# A nanobody against the sheet of an Lrp/AsnC regulator

How do you grip a β-sheet? Its edge offers backbone groups that demand precise hydrogen-bond geometry, while its face offers oily and aromatic side chains that need a matching shape. That is the problem posed by our target, an Lrp/AsnC family transcriptional regulator from the Stenosarchaea group.

The target sequence: MTVAYVLCVVSSGTEKETLDKLSQYDGVTDSFIVYGEYDIVLKIEVDSTDELRKFMTDVVRNIPAIERTTTLITI

The starting nanobody: EVQLVESGGGLVQAGGSLRLSCAASGFTFEIKMTTWYRQAPGKEREWVAAILSDGGPLYADSVKGRFTISRDNSKNTVYLQMNSLKPEDTAVYYCNVFELIGEGYLQAYWGQGTQVTVSS

Backbone model:
């Protein structure tokens, strides 16, 4: 099992819409709107690093409002 | 309001160790996550490590196996133990705290930074 946190910066005014899209995926086990430099924090729990990579490419990178991400992976 | 004090930076030779501290005070709610960032001159800020209120540590690939993040709840302090330091670890290190201010909402707070210099 792989646990990751993805910190997102999104286009102004898209925070709730983007969070709602991301929260639809079963691997997203927690999500937050952030006041500060980042706009969204996601907790991701998936079976493997391959599944995490697929989530990043198939979901996150296909959301135009997401301008920048930083991915943190647990041990 | 949350206030953060970083300390523990300094000058060390390559291969050496330092321990950074991030002491938090003034918070009203649970601190969900504390993170460390670093920024070297002329470079973008880089995330380094994080610790959760109820979870294990998170590390960037560049520091995994060398750095250890930990928490002392009695002092409301998060530590970053940095071992096997390299010149490329030279940077200002910042802590960033995420306070859980409501269901689904975080407030981020920043420290002032502490300088780490690793000489070859």
């Amino acid at each position: 099992m792989t646990v990751a946190y993805v910190l997102c910066v999104v286009s102004s005014g898209t925070e709730k819409e983007t969070l709602d899209k991301l929260s639809q995926y079963d691997g997203v086990t927690d999500s937050f709107i952030v006041y500060g430099e980042y706009d969204i924090v996601l907790k991701i729990e998936v079976d493997s690093t391959d599944e995490l990579r697929k989530f990043m490419t198939d979901v996150v990178r296909n959301i135009p409002a997401i301008e920048r991400t930083t991915t943190l992976i647990t041990i | 309001e949350v206030q953060l004090v970083e300390s523990g930076g300094g000058l060390v030779q390559a291969g050496g160790s330092l321990r950074l501290s991030c002491a938090a005070s003034g918070f009203t709610f649970e601190i969900k996550m504390t993170t460390w960032y670093r920024q070297a001159p002329g470079k973008e800020r880089e995330w380094v490590a994080a610790i959760l209120s109820d979870g294990g540590p998170l590390y960037a690939d560049s520091v995994k196996g060398r750095f250890t993040i930990s928490r002392d709840n009695s002092k409301n302090t998060v530590y970053l133990q940095m071992n096997s330091l390299k010149p490329e670890d030279t940077a200002v290190y910042y802590c960033n705290v995420f306070e859980l201010i409501g269901e689904g909402y975080l407030q981020a707070y920043w420290g002032q930074g502490t300088q780490v210099t690793v000489s070859s």

Every structure and change in binding here is computed, not measured. Numbering runs sequentially along each chain, without an antibody scheme. Each candidate makes swaps in the template, our best binder so far.

At the start, the binder's CDR3 pairs with the backbone of target Ile33 and Tyr35, while its CDR2 and framework Trp47 cover a patch around target Tyr5 and Leu72.

## The CDR2 patch and the CDR3 strand

We begin with L52K, L58Y, I101R and Y105R. The predicted change in binding is a large decrease. These positions ordinarily cover target Tyr5, Leu72, Ile33 and Tyr35, and the candidate finds no reliable pose. Three new positive charges may suit that hydrophobic surface poorly.

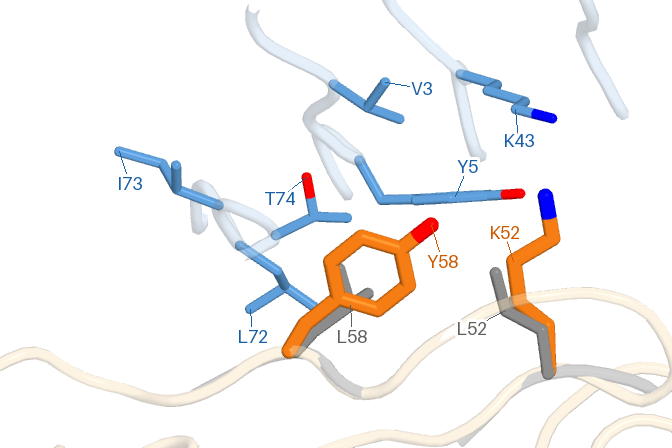
L58Y and L52K on the template's pose near target Tyr5 and Leu72, with old side chains gray, new ones orange and target residues blue. The close-ups each come from a single predicted structure, whose polar contacts are dashed; the text follows the consensus of the predictions, so the two can differ.

The L106R, A108V variant looks, in prediction, like a far worse binder than the template. Binder Leu106 rests against target Phe32, Val34 and Val41, an awkward home for a charge. No dependable complex emerges.

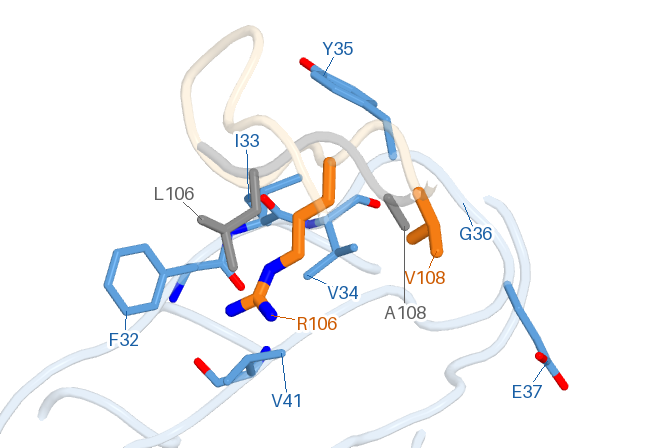
L106R and A108V on the template's pose, near target Phe32, Val34 and Tyr35.

With G104F and L106F, predicted binding deteriorates sharply. Both positions hydrogen-bond to the backbone of target Ile33. The pose is now uncertain, perhaps because two rings crowd that pairing.

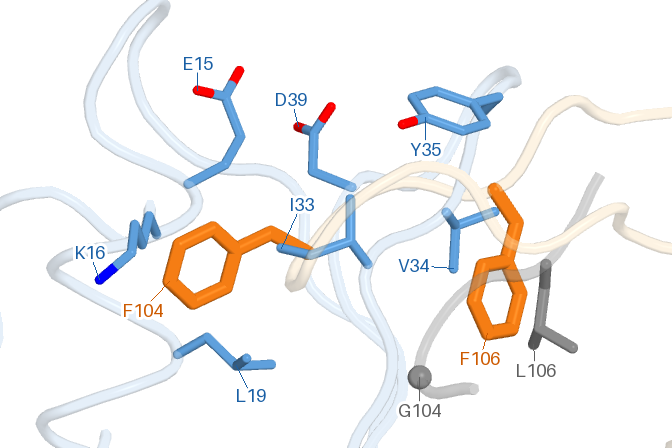
L106F and G104F on the template's pose, near target Ile33 and Val34.

For A50I, Y59D, G104A and A108L, we predict essentially no change in binding, so the template stays. Yet the nanobody docks differently. Its residue 104 trades target Ile33 for Ile73, residue 108 lets go of target Tyr35, and Ile50 reaches target Phe32. Similar outcomes can hide different interfaces.

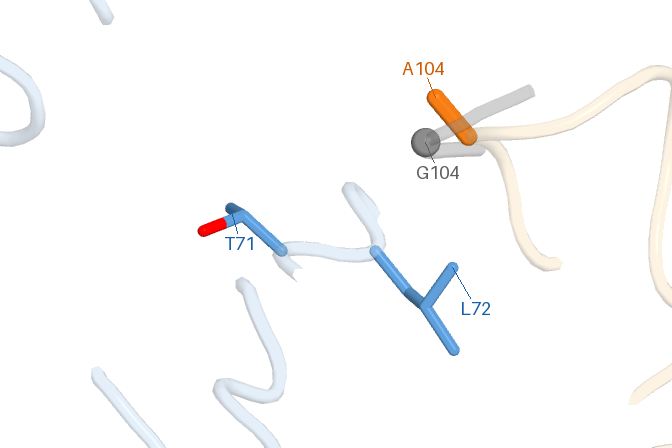
G104A near target Thr71 and Leu72, with the old binder laid onto the new pose.

The A50Y, L106I variant models as a worse binder, with no trustworthy pose. Tyrosine adds bulk where alanine only grazes target Leu72, and isoleucine branches beside the paired backbone. Either could disturb the fit.

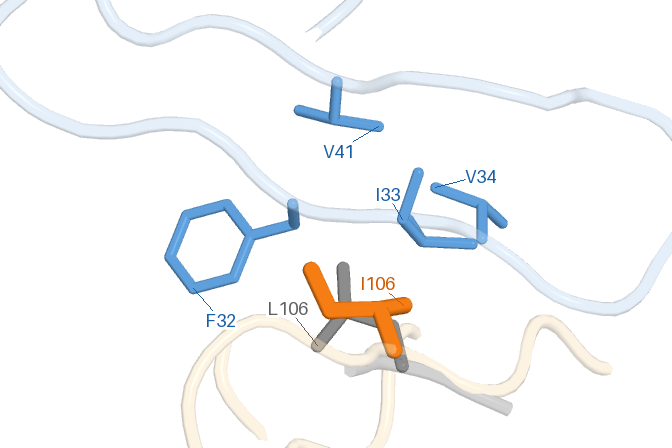
L106I beside target Phe32, Val34 and Val41.

## Around target Val34 and Tyr35

With L52F, Y59F, F98I and G104R, expected binding falls steeply. The swaps reshape contacts with target Tyr5 and Val34 and put a long charged chain on the paired strand. Without a credible pose, we cannot separate their effects.

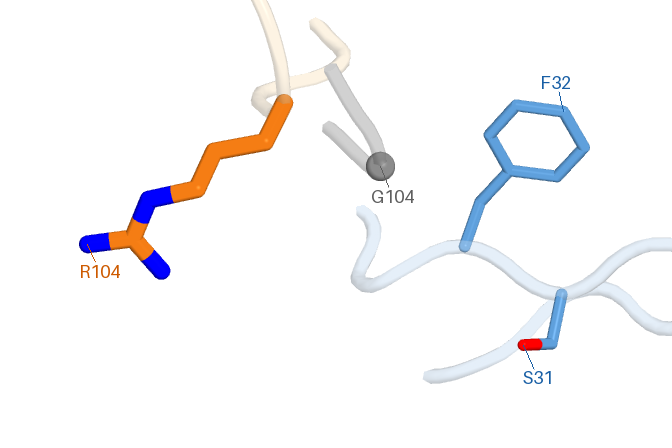
G104R on the template's pose, near target Ser31 and Phe32.

Next come F98L, Y105E, L106A and A108E. The predicted change is a large increase in binding, and this becomes the template. Binder Leu98 and Ala106 give up some packing, but the backbone pairing survives. Binder Glu105 hydrogen-bonds to target Tyr35, and Glu108 to the backbone of target Glu37. Farther away, binder Tyr59 and Lys64 gain hydrogen bonds to target Thr74 and Ile75. Smaller side chains may let the nanobody seat better, though no single swap can claim the credit.

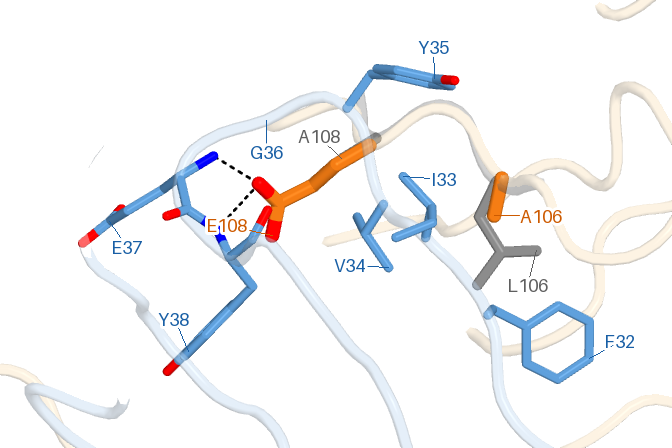
L106A and A108E along target Phe32 through Tyr38.

The Y59F, G104N variant is predicted to bind worse than this template. Both positions keep their backbone hydrogen bonds, and Asn104 even adds packing on target Phe32. The contacts do not explain the loss.

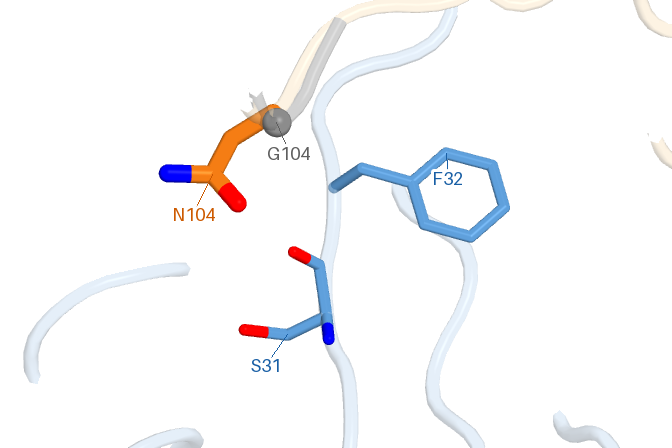
G104N beside target Ser31 and Phe32.

With L52I, L58Y, E105Q and A106E, computed binding deteriorates badly and the pose is unresolved. One plausible cause is binder Glu106, which puts a charge where leucine once met the target's hydrophobic face.

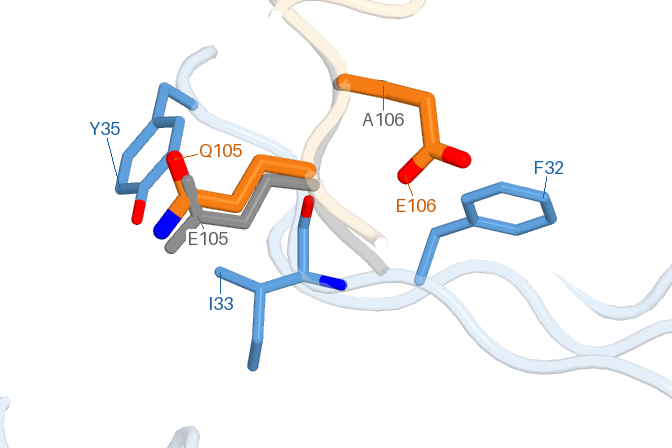
A106E and E105Q on the template's pose, near target Phe32, Ile33 and Tyr35.

## CDR1 and the surroundings of target Phe32

For K32V and E108S, the forecast is a large drop in binding. No convincing pose forms. Valine shortens the side chain touching target Phe32, and serine may be too short to replace glutamate's bond to the backbone of target Glu37.

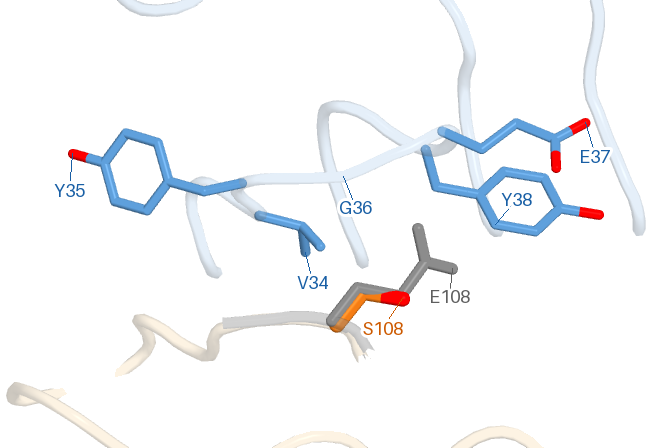
E108S on the template's pose, near target Tyr35, Gly36 and Glu37.

The K32W, D54W, G104L, Q107Y variant looks like a weaker binder in the model. It docks differently, with binder Trp54 against target Val34 and Tyr35, and Tyr107 displaced to target Ile75. The new aromatic packing apparently fails to repay the lost CDR3 arrangement.

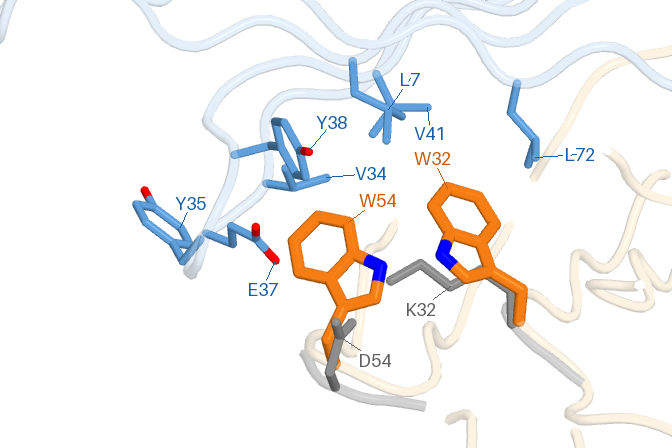
D54W and K32W near target Leu7, Tyr35 and Leu72, with the old binder laid onto the new pose.

With T35P and G104A, predicted binding worsens greatly, leaving no reliable pose. Proline removes a backbone hydrogen-bond donor near target Leu72, while alanine restricts the backbone that pairs with target Ile33. Either might distort the binder.

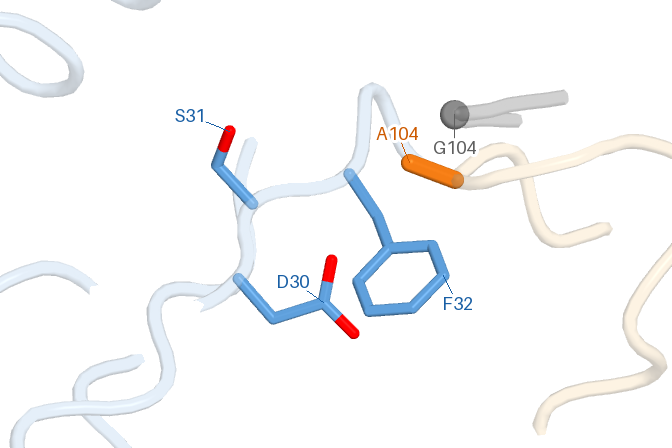
G104A on the template's pose, near target Asp30, Ser31 and Phe32.

For L52I and L100M, the computed effect is a large decrease in binding. These positions lose their steady hold on target Tyr5 and Phe32, and binder Tyr59 loses its bond to target Thr74. Even conservative swaps can loosen distant contacts.

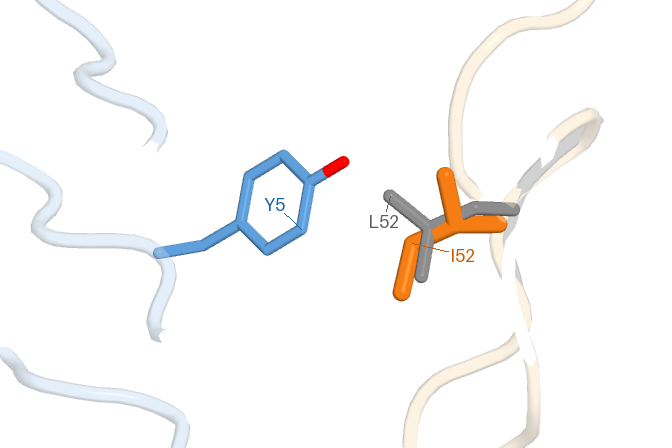
L52I beside target Tyr5.

The P57T, L100R variant is predicted to be a better binder, and becomes the template. Binder Thr57 only brushes target Thr74, as proline did, and Arg100 gives up steady contact with target Phe32. These contacts leave the gain unexplained.

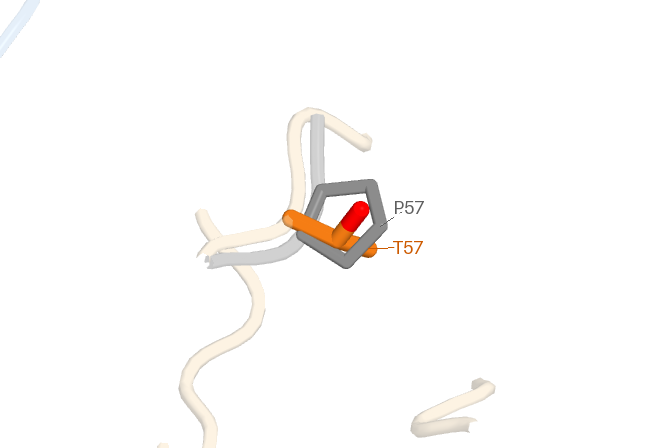
P57T, with no target residue close enough to draw.

With F29S and K32F, expected binding improves, and we carry both forward. Binder position 32 gives up a salt bridge to target Asp30, but its new ring touches target Tyr5 as well as target Phe32. Binder Leu58 and Arg100 also gain packing. Position 29 makes no steady contact either way, so the ring is the likelier contributor.

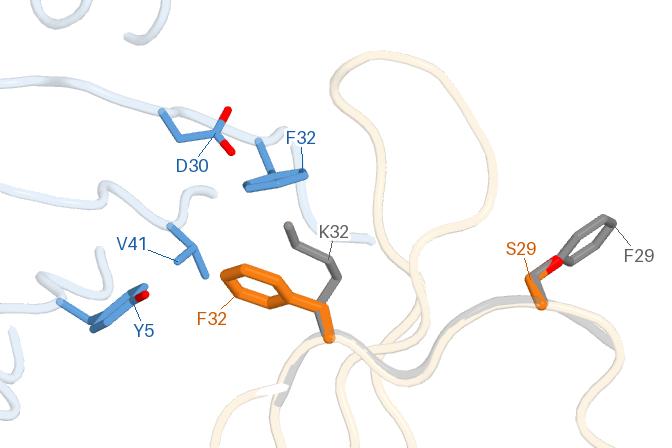
K32F and F29S, with target Tyr5, Asp30, Phe32 and Val41.

## The target's tail and strand edge

For L58I and I101R, we predict a large loss of binding. Binder Ile58 shifts from target Ile73 to Thr74, Arg101 leaves target Tyr35, and the hydrogen bonds to the target's tail disappear. Both ends of the interface seem to suffer.

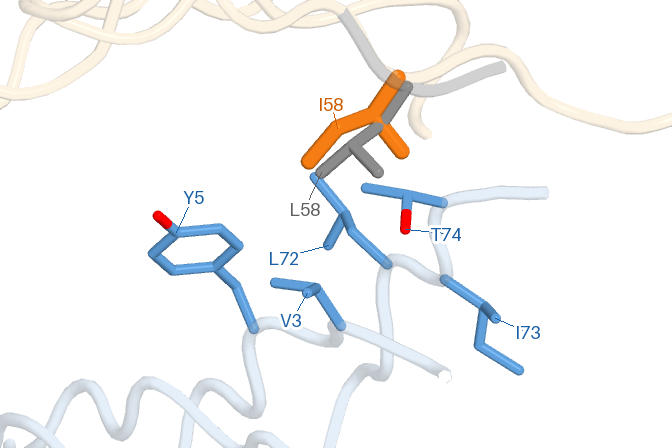
L58I among target Tyr5, Leu72, Ile73 and Thr74.

The F32V, Y59R, G104K, E108Y variant models as a far poorer binder. Binder Arg59 loses the bond to target Thr74, and Tyr108 loses the one to target Glu37. Fresh packing on target Val34 and Tyr38, plus a salt bridge from binder Arg100 to target Asp30, apparently cannot compensate.

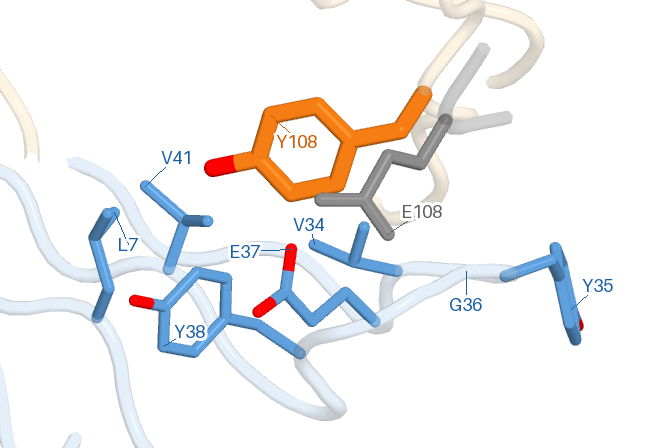
E108Y near target Val34, Glu37 and Tyr38.

With L52I, Y59E, L98Y and E105I, predicted binding holds about level, and the template stays. Binder Ile52 keeps target Tyr5 this time, and Glu59 keeps the backbone bond to target Thr74. Binder Tyr98 packs on target Val34 and Val41, perhaps offsetting the hydrogen bonds lost by binder residues 105 and 47.

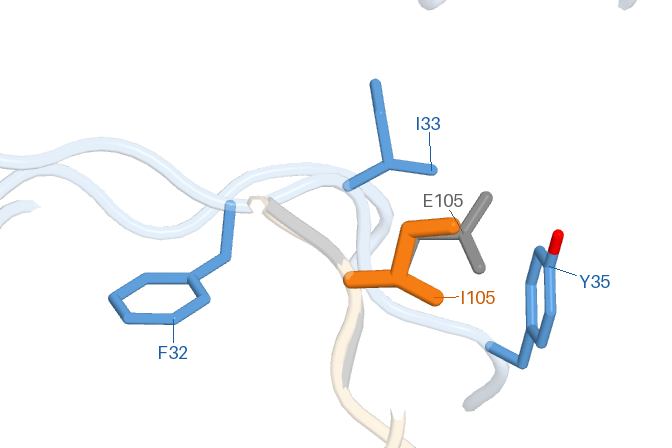
E105I near target Phe32, Ile33 and Tyr35.

## The whole interface

The best design carries F29S, K32F, P57T, F98L, L100R, Y105E, L106A and A108E. It has a confidently modelled interface and is predicted to bind far better than the start.

Its sequence: EVQLVESGGGLVQAGGSLRLSCAASGFTSEIFMTTWYRQAPGKEREWVAAILSDGGTLYADSVKGRFTISRDNSKNTVYLQMNSLKPEDTAVYYCNVLERIGEGEAQEYWGQGTQVTVSS

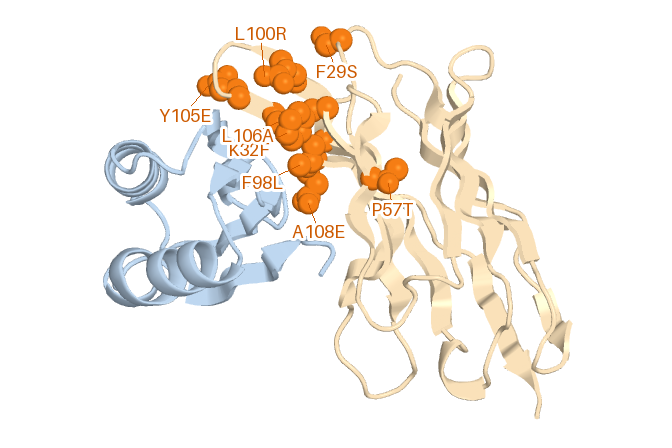
The final complex, with the target pale blue, the binder pale orange and the changed side chains as orange spheres.

So what does this target want? The predictions favor a CDR3 whose backbone, at positions 104, 106 and 108, pairs with target Ile33 and Tyr35. They favor glycine at 104, a small alanine at 106, and a glutamate at 108 that reaches the backbone of target Glu37. Binder Ile101, Glu105 and Gln107 surround target Tyr35, with 105 appearing to tolerate a nonpolar replacement.

On the sheet's face, they favor hydrophobic cover: binder Phe32 against target Tyr5 and Phe32, and binder Met33, Trp47, Leu52 and Leu58 over the target's Tyr5 and Leu72 patch. At the rim, binder Tyr59 and Lys64 hydrogen-bond to the target's tail, and binder Arg45 pairs with target Glu37.

Since the swaps always come in groups, the warnings are inferences. The predictions argue against bulk at 104, charged, aromatic or β-branched residues at 106, arginine at 101, and reshaping Leu58. Above all, they favor keeping the strand pairing and the grip on the tail together.